# Substitutions in a helical minibinder against Tse2

The site on the toxin Tse2 from Pseudomonas aeruginosa posed a problem of mixed chemistry. Its loops and strands set long, positively charged arginines among acidic side chains, exposed backbone groups and small nonpolar patches. A binder must cover such a surface while compensating the polar groups for the water they lose.

Target sequence: MSYDYEKTSLTLYRAVFKANYDGDVGRYLHPDKELAEAAEVAPLLHPTFDSPNTPGVPARAPDIVAGRDGLYAPDTGGTSVFDRAGVLRRADGDFVIPDGTDIPPDLKVKQDSYNKRLQATHYTIMPAKPMYREVLMGQLDNFVRNAIRRQWEKARGL

Starting binder, 65 residues: VRVSDLTDEQFEDALQLFYQYGQPKSAQRASEVLDARAAGGDEDAVDIDRPYLSWAIAVIEAERQ

In silico complex, binder last:
Amino acid sequence: MSYDYEKTSLTLYRAVFKANYDGDVGRYLHPDKELAEAAEVAPLLHPTFDSPNTPGVPARAPDIVAGRDGLYAPDTGGTSVFDRAGVLRRADGDFVIPDGTDIPPDLKVKQDSYNKRLQATHYTIMPAKPMYREVLMGQLDNFVRNAIRRQWEKARGL
Amino acid sequence: VRVSDLTDEQFEDALQLFYQYGQPKSAQRASEVLDARAAGGDEDAVDIDRPYLSWAIAVIEAERQ
Repeated sequence: MSYDYEKTSLTLYRAVFKANYDGDVGRYLHPDKELAEAAEVAPLLHPTFDSPNTPGVPARAPDIVAGRDGLYAPDTGGTSVFDRAGVLRRADGDFVIPDGTDIPPDLKVKQDSYNKRLQATHYTIMPAKPMYREVLMGQLDNFVRNAIRRQWEKARGL
Repeated sequence: VRVSDLTDEQFEDALQLFYQYGQPKSAQRASEVLDARAAGGDEDAVDIDRPYLSWAIAVIEAERQ
């Protein structure tokens, strides 16, 4: 029986800034078989949920904002990806979400606008329906796992 | 900081920094300033966060020293 999952129709790239993470996320730039089988993954697709309150630094909006009911809904922000690698020159590399990657059914990938300065189209990964933060985090981690498994499938010629 | 006082290069660097720190809305505003400037439009009408832009420019300038 085939599954009725939506799949990415193109390869998408998530810029990785190693300094943003506590662990060594460099393995996600070139995932190996062990990583393809891992139960836990780095939070590479998490948006910022909270505004930092650092003295001397202006406040900034988070990438996604919950409603008054505490739920993160469609079109309230999300996680930035691009249709081209190397777009952000300050990044350490890109995590690759290949074409044909299963999109968790509670997430959607919305095409935004073409940015001619970057010569790339921006996409936002976001909730497809209202959900609590921990549910969204879990679905985003599932998307990372799906992307790594798809990379492994493509390496095997599948 | 006044938008007209910044070069296209400064806005492009700020755009990169905004994406790095998870600020895609500010990055889009910076791109809108550049588009308005190129078209001879009203770049000051773009609703970009001026304190955050000033912070971004200060970070970029400190890195160049």

All structures and effects described here were computed, and none was measured experimentally.

In the starting model, binder helix 1 ran along the target loop from V87 to R90 and placed its Y19 against target F82, L88 and H122. Helix 2 reached target R117, while helix 3 met target V57, P58, R60 and R90. Each new design was made from the working design, the best up to that point, and compared with it. Substitutions always refer to the binder.

## 1. L15V/D35M

L15V/D35M probably ranked lower than the starting design and was set aside. Binder L15 in helix 1 had rested on target L118, while binder D35 in helix 2 only grazed target K116. The variant could not be placed reliably on the target. The shorter valine may have lost nonpolar contact, but the effects of the two substitutions could not be separated.

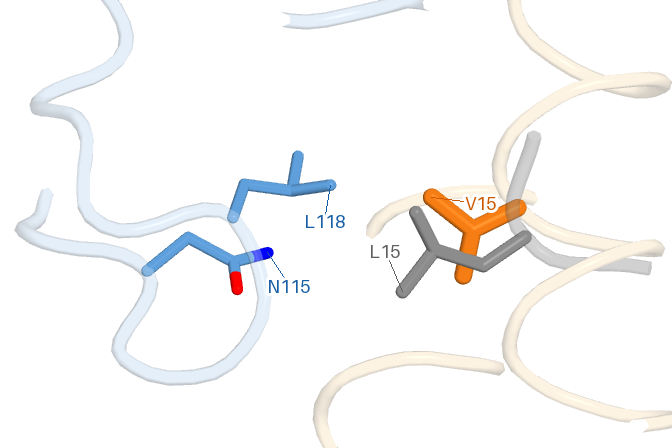
L15V with target N115 and L118, showing the old side chain in gray, the new one in orange and target residues in blue. These views use one predicted model apiece and draw its polar contacts as dashes; the text counts only contacts that most of the models share.

## 2. Q16E

Q16E left predicted affinity about the same and was not kept. In helix 1, binder Q16 had hydrogen-bonded to the backbone of target V87 and R89. The glutamate bonded to the backbone of target R89 and R90 and formed a salt bridge with R89. The binder shifted, its E12 replaced its D13 as a partner of target R89, and its Q20 let go of target R90, so gains and losses may have cancelled.

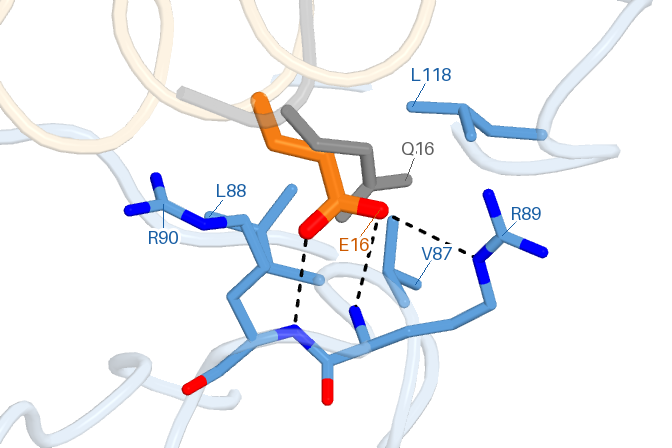
Q16E with target V87, L88, R89, R90 and L118.

## 3. Q16E/Q23K

Q16E/Q23K came out level with the starting design, which stayed in place. Binder E16 made the same contacts as in design 2, again in a shifted pose. In the binder loop after helix 1, Q23 had lain against target R60. Lysine there formed a salt bridge with target D63 but brought a positive charge near R60, which may have offset the attraction.

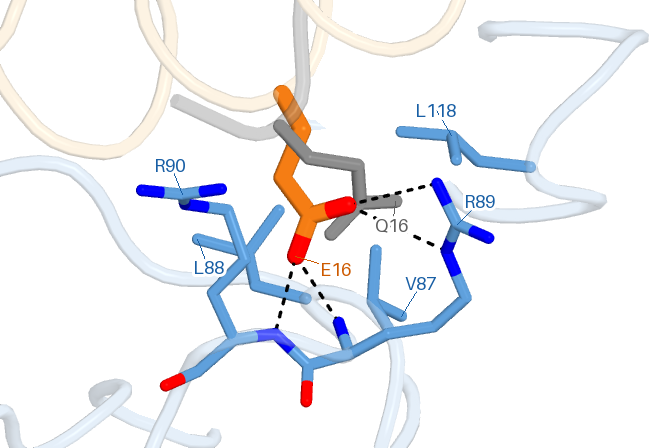
Q16E from the paired substitution, with target V87 to R90 and L118.

## 4. Y19L

Y19L was predicted to bind about equally well and was not adopted. Leucine at this helix 1 position preserved the packing against target F82 and L88 but gave up target H122, which binder P24 now touched. A smaller nonpolar side chain apparently sufficed in this background.

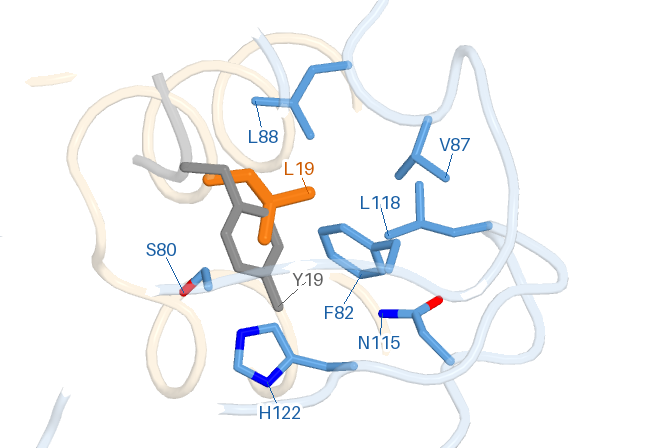
Y19L among target residues including F82, L88, N115 and H122.

## 5. P24Q

P24Q was predicted to improve binding slightly and entered the working design. The proline, at the start of helix 2, had made only glancing contact with target D63, S80 and H122. Glutamine hydrogen-bonded to target S80 and, through its backbone, to target D63. Unlike proline, it has both a backbone NH and a polar side chain, which plausibly suited this polar patch.

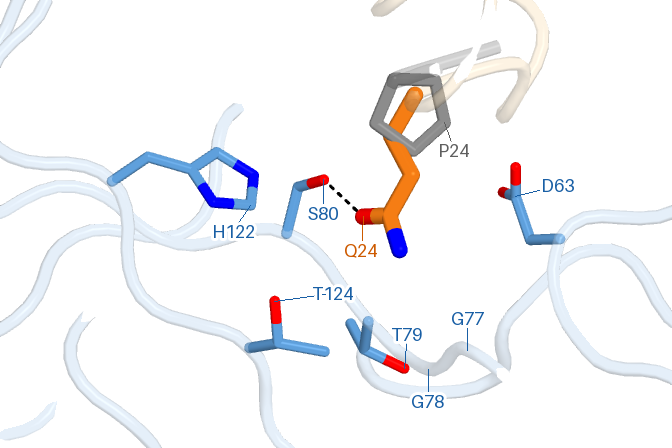
P24Q among target residues including D63, S80, H122 and T124.

## 6. Y21H/V59A

Y21H/V59A ranked slightly higher, and both substitutions were carried forward. At the end of helix 1, binder Y21 had scarcely reached target T48, whereas histidine lay against target R60 and hydrogen-bonded to it. In helix 3, binder V59 had lacked a stable contact, and alanine only brushed target V57. The pose shifted, and binder Y19 gained hydrogen bonds to target S80 and N115. This comparison alone could not divide the credit between the substitutions.

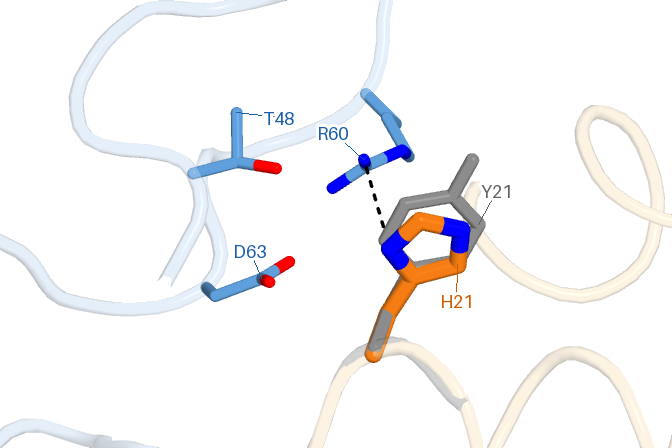
Y21H with target T48, R60 and D63, the old binder superimposed on the new pose.

## 7. W55D

Predicted affinity decreased with W55D, which was discarded. Binder W55 in helix 3 had leaned on target R60, while the aspartate touched target P58. The binder moved, gaining a salt bridge from its D8 to target R117 but losing the bonds from its Y19 to target S80 and N115. A broad aromatic face seemed to hold this region in place better than a small acid, despite the nearby arginine.

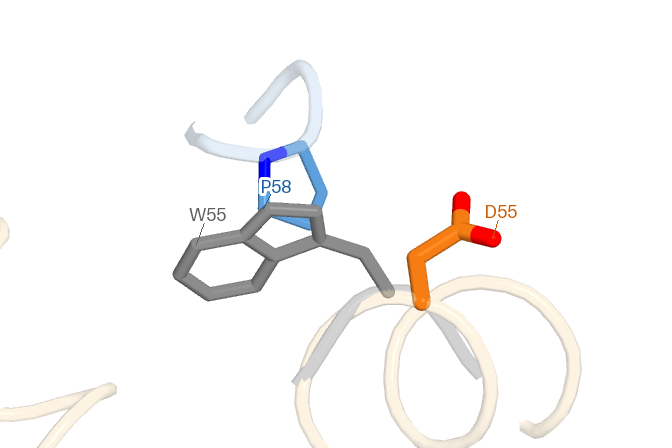
W55D with target P58, the old binder superimposed on the new pose.

## 8. Y19Q

Y19Q was predicted to bind far worse and was rejected. Binder Y19 had nestled among target F82, N115, L118 and H122, with hydrogen bonds to S80 and N115. No trustworthy arrangement of the complex emerged with glutamine. Since leucine had been tolerated earlier, the loss of nonpolar bulk was a likelier cause than the loss of the tyrosine hydroxyl.

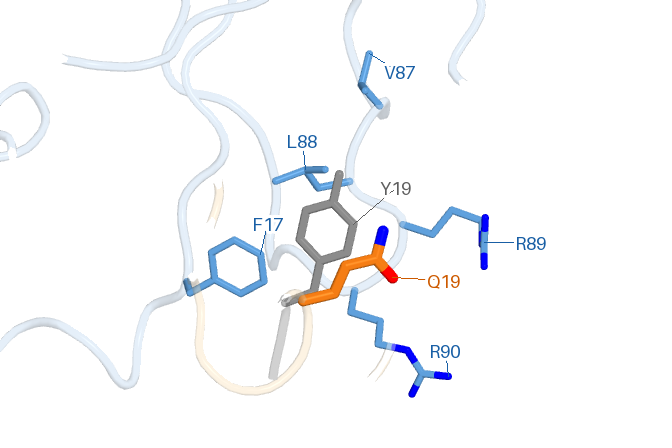
Y19Q with target F17 and V87 to R90, the old binder overlaid on the new pose.

## 9. Q16E

Q16E, now made alongside H21, Q24 and A59 in the binder, came out ahead in the prediction and was retained. Its hydrogen bonds moved from the backbone of target V87 and R89 to that of R89 and R90, and it added packing against R89. Binder Y52 lost a hydrogen bond to target R60. A carboxylate suits backbone NH groups in a positively charged loop. The substitution had been neutral in design 2, but here it fitted without shifting the pose, which may explain the difference.

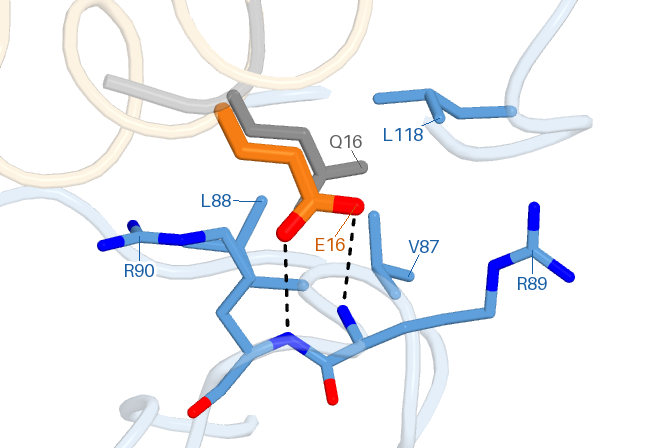
Q16E beside target V87, L88, R89, R90 and L118.

## 10. S54F

S54F made little difference to the ranking and was left out. Binder S54 in helix 3 had no lasting contact, and even phenylalanine only skimmed target P58. Elsewhere, gains such as a salt bridge from binder D35 to target K116 came with the loss of the bond from binder E16 to target R90. The position seemed too peripheral to use the added bulk.

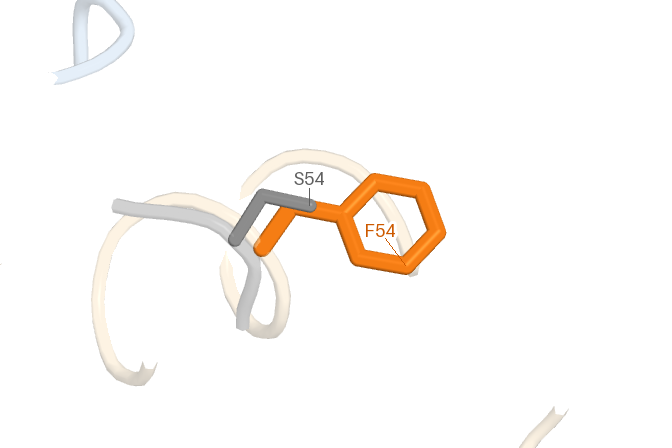
S54F, with no target residue near enough to be drawn.

## 11. G22N

Predicted affinity increased with G22N, and it joined the working design. Glycine in the loop after helix 1 had hardly touched target G78 and S80. Asparagine settled against target G78 and hydrogen-bonded to its backbone and to target T124. Binder Q24 also gained bonds to target D112 and T124. The short amide appeared to fill a polar gap that glycine had left open.

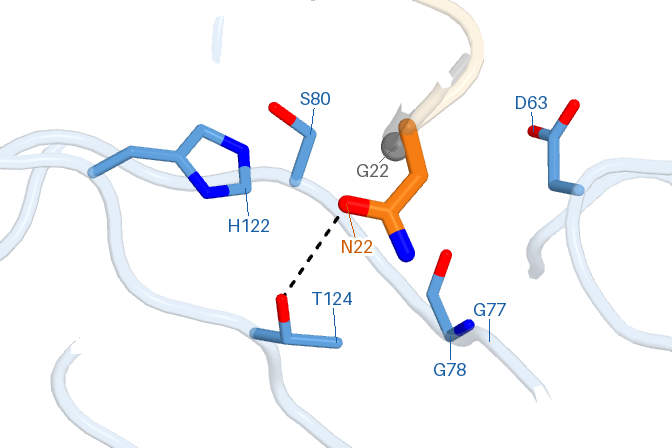
G22N with target D63, G77, G78, S80, H122 and T124.

## 12. E16Y

E16Y was predicted to impair binding, so the glutamate stayed. Tyrosine lay along target L88, R89 and R90, but lacked the backbone hydrogen bonds and the salt bridge to R89 that glutamate made in the working design. Salt bridges to target R90 rearranged, and binder N22 lost hold of target G78. Packing alone apparently could not replace polar bonding to the arginine-bearing loop.

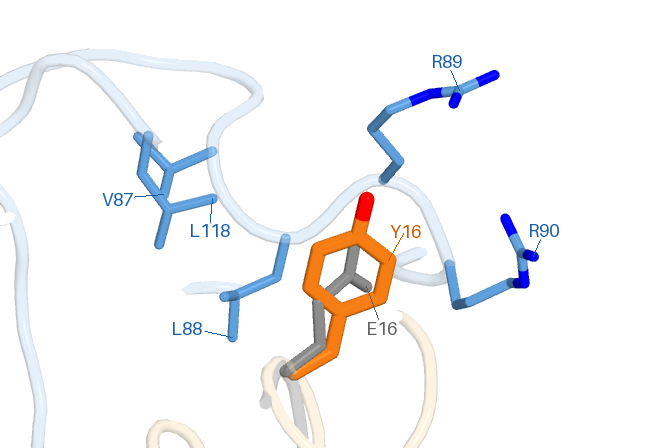
E16Y with target V87 to R90 and L118.

## 13. A62K

A62K was predicted to bind better and was carried forward. Alanine in helix 3 had made no consistent contact, whereas lysine reached target T54 and V57. No salt bridge appeared, so the benefit probably came from the long hydrocarbon portion of lysine lying against this target loop.

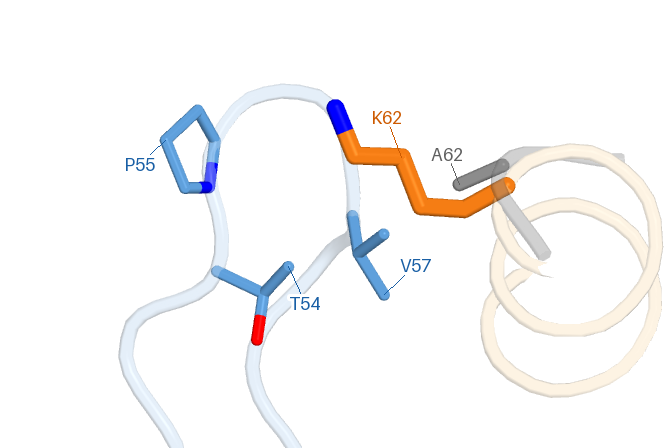
A62K with target T54, P55 and V57.

## 14. Q24P

The reversion Q24P ranked about the same, and the working design kept glutamine. Proline still lay against target D112 and H122 but could not hydrogen-bond to target D112 and T124. Binder N22 picked up contacts with target S80 and H122, perhaps compensating. The small advantage of glutamine in design 5 thus seemed to depend on its neighbours.

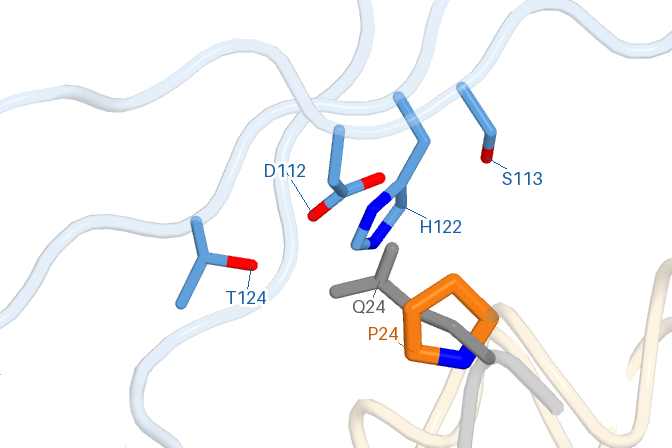
Q24P with target D112, S113, H122 and T124.

## 15. N22T

N22T came out behind in the prediction and was dropped. Asparagine had engaged target G78 and T124, but threonine sat against target T48 and P52 in a shifted pose. Binder E12 lost its salt bridge to target R89, and binder L15 left target L118. Threonine is shorter and branches near the backbone, so it may have been unable to reproduce the geometry of the amide.

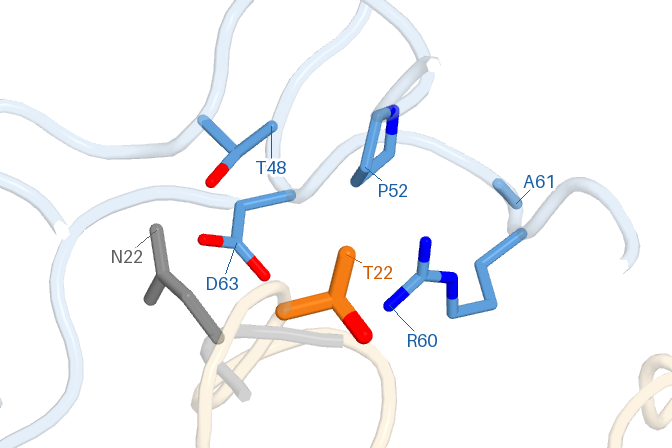
N22T with target T48, P52, R60, A61 and D63, the old binder overlaid on the new pose.

## 16. N22G

Restoring glycine with N22G ranked lower, and asparagine was retained. The hydrogen bond to target T124 disappeared, leaving only faint contact with target G78 and S80. Binder helix 1 also lost contacts with target R89 and R90. The result mirrored design 11 and supported a specific role for the asparagine side chain.

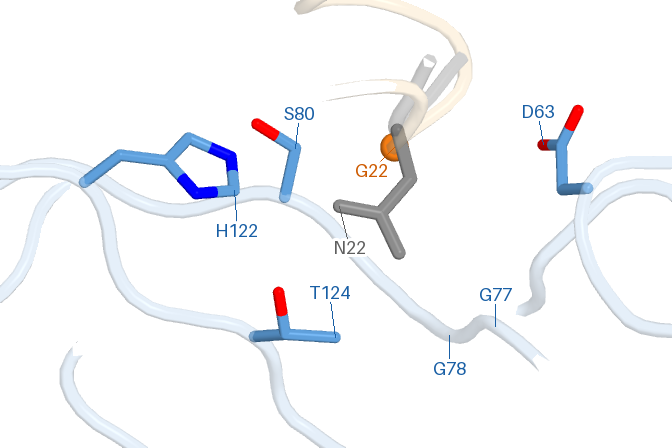
N22G with target D63, G77, G78, S80, H122 and T124.

## 17. H21Y

Predicted affinity decreased sharply with H21Y, which was not kept. Binder H21 had packed against and hydrogen-bonded to both target R60 and D63, and the tyrosine variant gave no dependable model of the complex. Histidine can donate and accept hydrogen bonds through a compact ring, which suits such oppositely charged neighbours. Tyrosine had been accommodated in the starting design, so its larger ring may have conflicted only with the interface that had developed since.

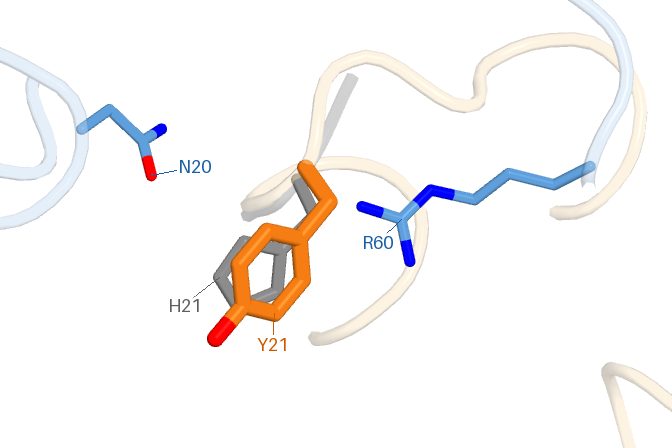
H21Y with target N20 and R60, the old binder superimposed on the new pose.

## 18. D13E/Q24P

D13E/Q24P left predicted binding essentially unchanged and was not adopted. Binder D13 in helix 1 had touched target R90, but the longer glutamate found no steady partner. Proline again kept its packing against target D112 and H122 without the hydrogen bonds. Binder E12 gained a salt bridge to target R117, while binder Q20 lost its bond to target R90. Since Q24P alone had also been neutral, D13E appeared to matter little.

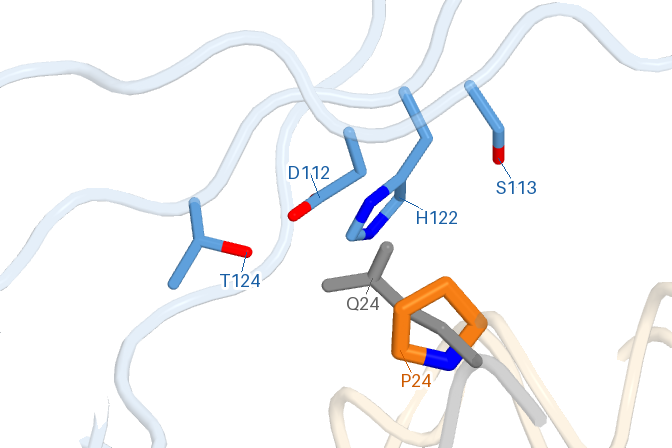
Q24P from the paired substitution, with target D112, S113, H122 and T124.

## The final design and what the site favored

Design 13 was the best overall. It carried Q16E/Y21H/G22N/P24Q/V59A/A62K, had a confidently modelled interface, and was predicted to bind far better than the starting design.

Final sequence: VRVSDLTDEQFEDALELFYQHNQQKSAQRASEVLDARAAGGDEDAVDIDRPYLSWAIAAIEKERQ

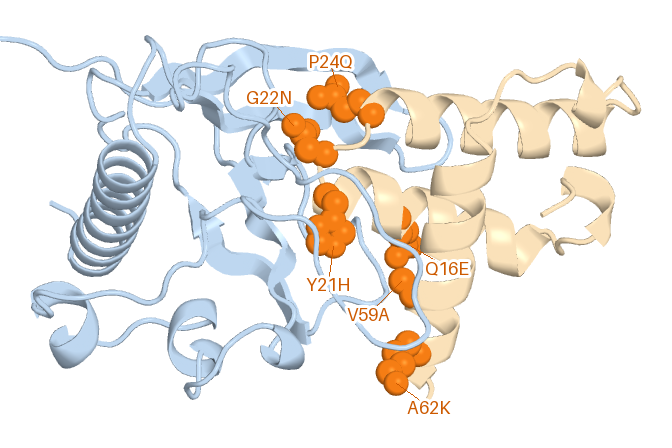
The final complex, with the target in pale blue, the binder in pale orange and the side chains that differ from the start as orange spheres.

The predictions favored an interface carried by binder helix 1 and the loop after it. Position 16 did best with glutamate facing the backbone and charge of target R89 and R90, although this advantage appeared only after other substitutions. Position 19 called for a substantial hydrophobic side chain against target F82, either tyrosine or, in the starting background, leucine. Histidine was preferred at 21, linking target R60 and D63, and asparagine at 22, reaching target G78 and T124.

On binder helix 3, the predictions favored side chains with enough surface and reach to lie along the target loop: tryptophan at 55 against target P58 and R60, and lysine at 62 against target T54 and V57. Binder positions 13, 24 and 54 were more permissive among the residues tried.

The predictions argued against glutamine at 19, aspartate at 55, and glycine or threonine at 22. They also disfavored tyrosine at 16 or 21 once smaller polar side chains had established hydrogen bonds there. Despite the many arginines of the site, added negative charge was not enough by itself, and it was favored only where the side chain also fitted the local geometry.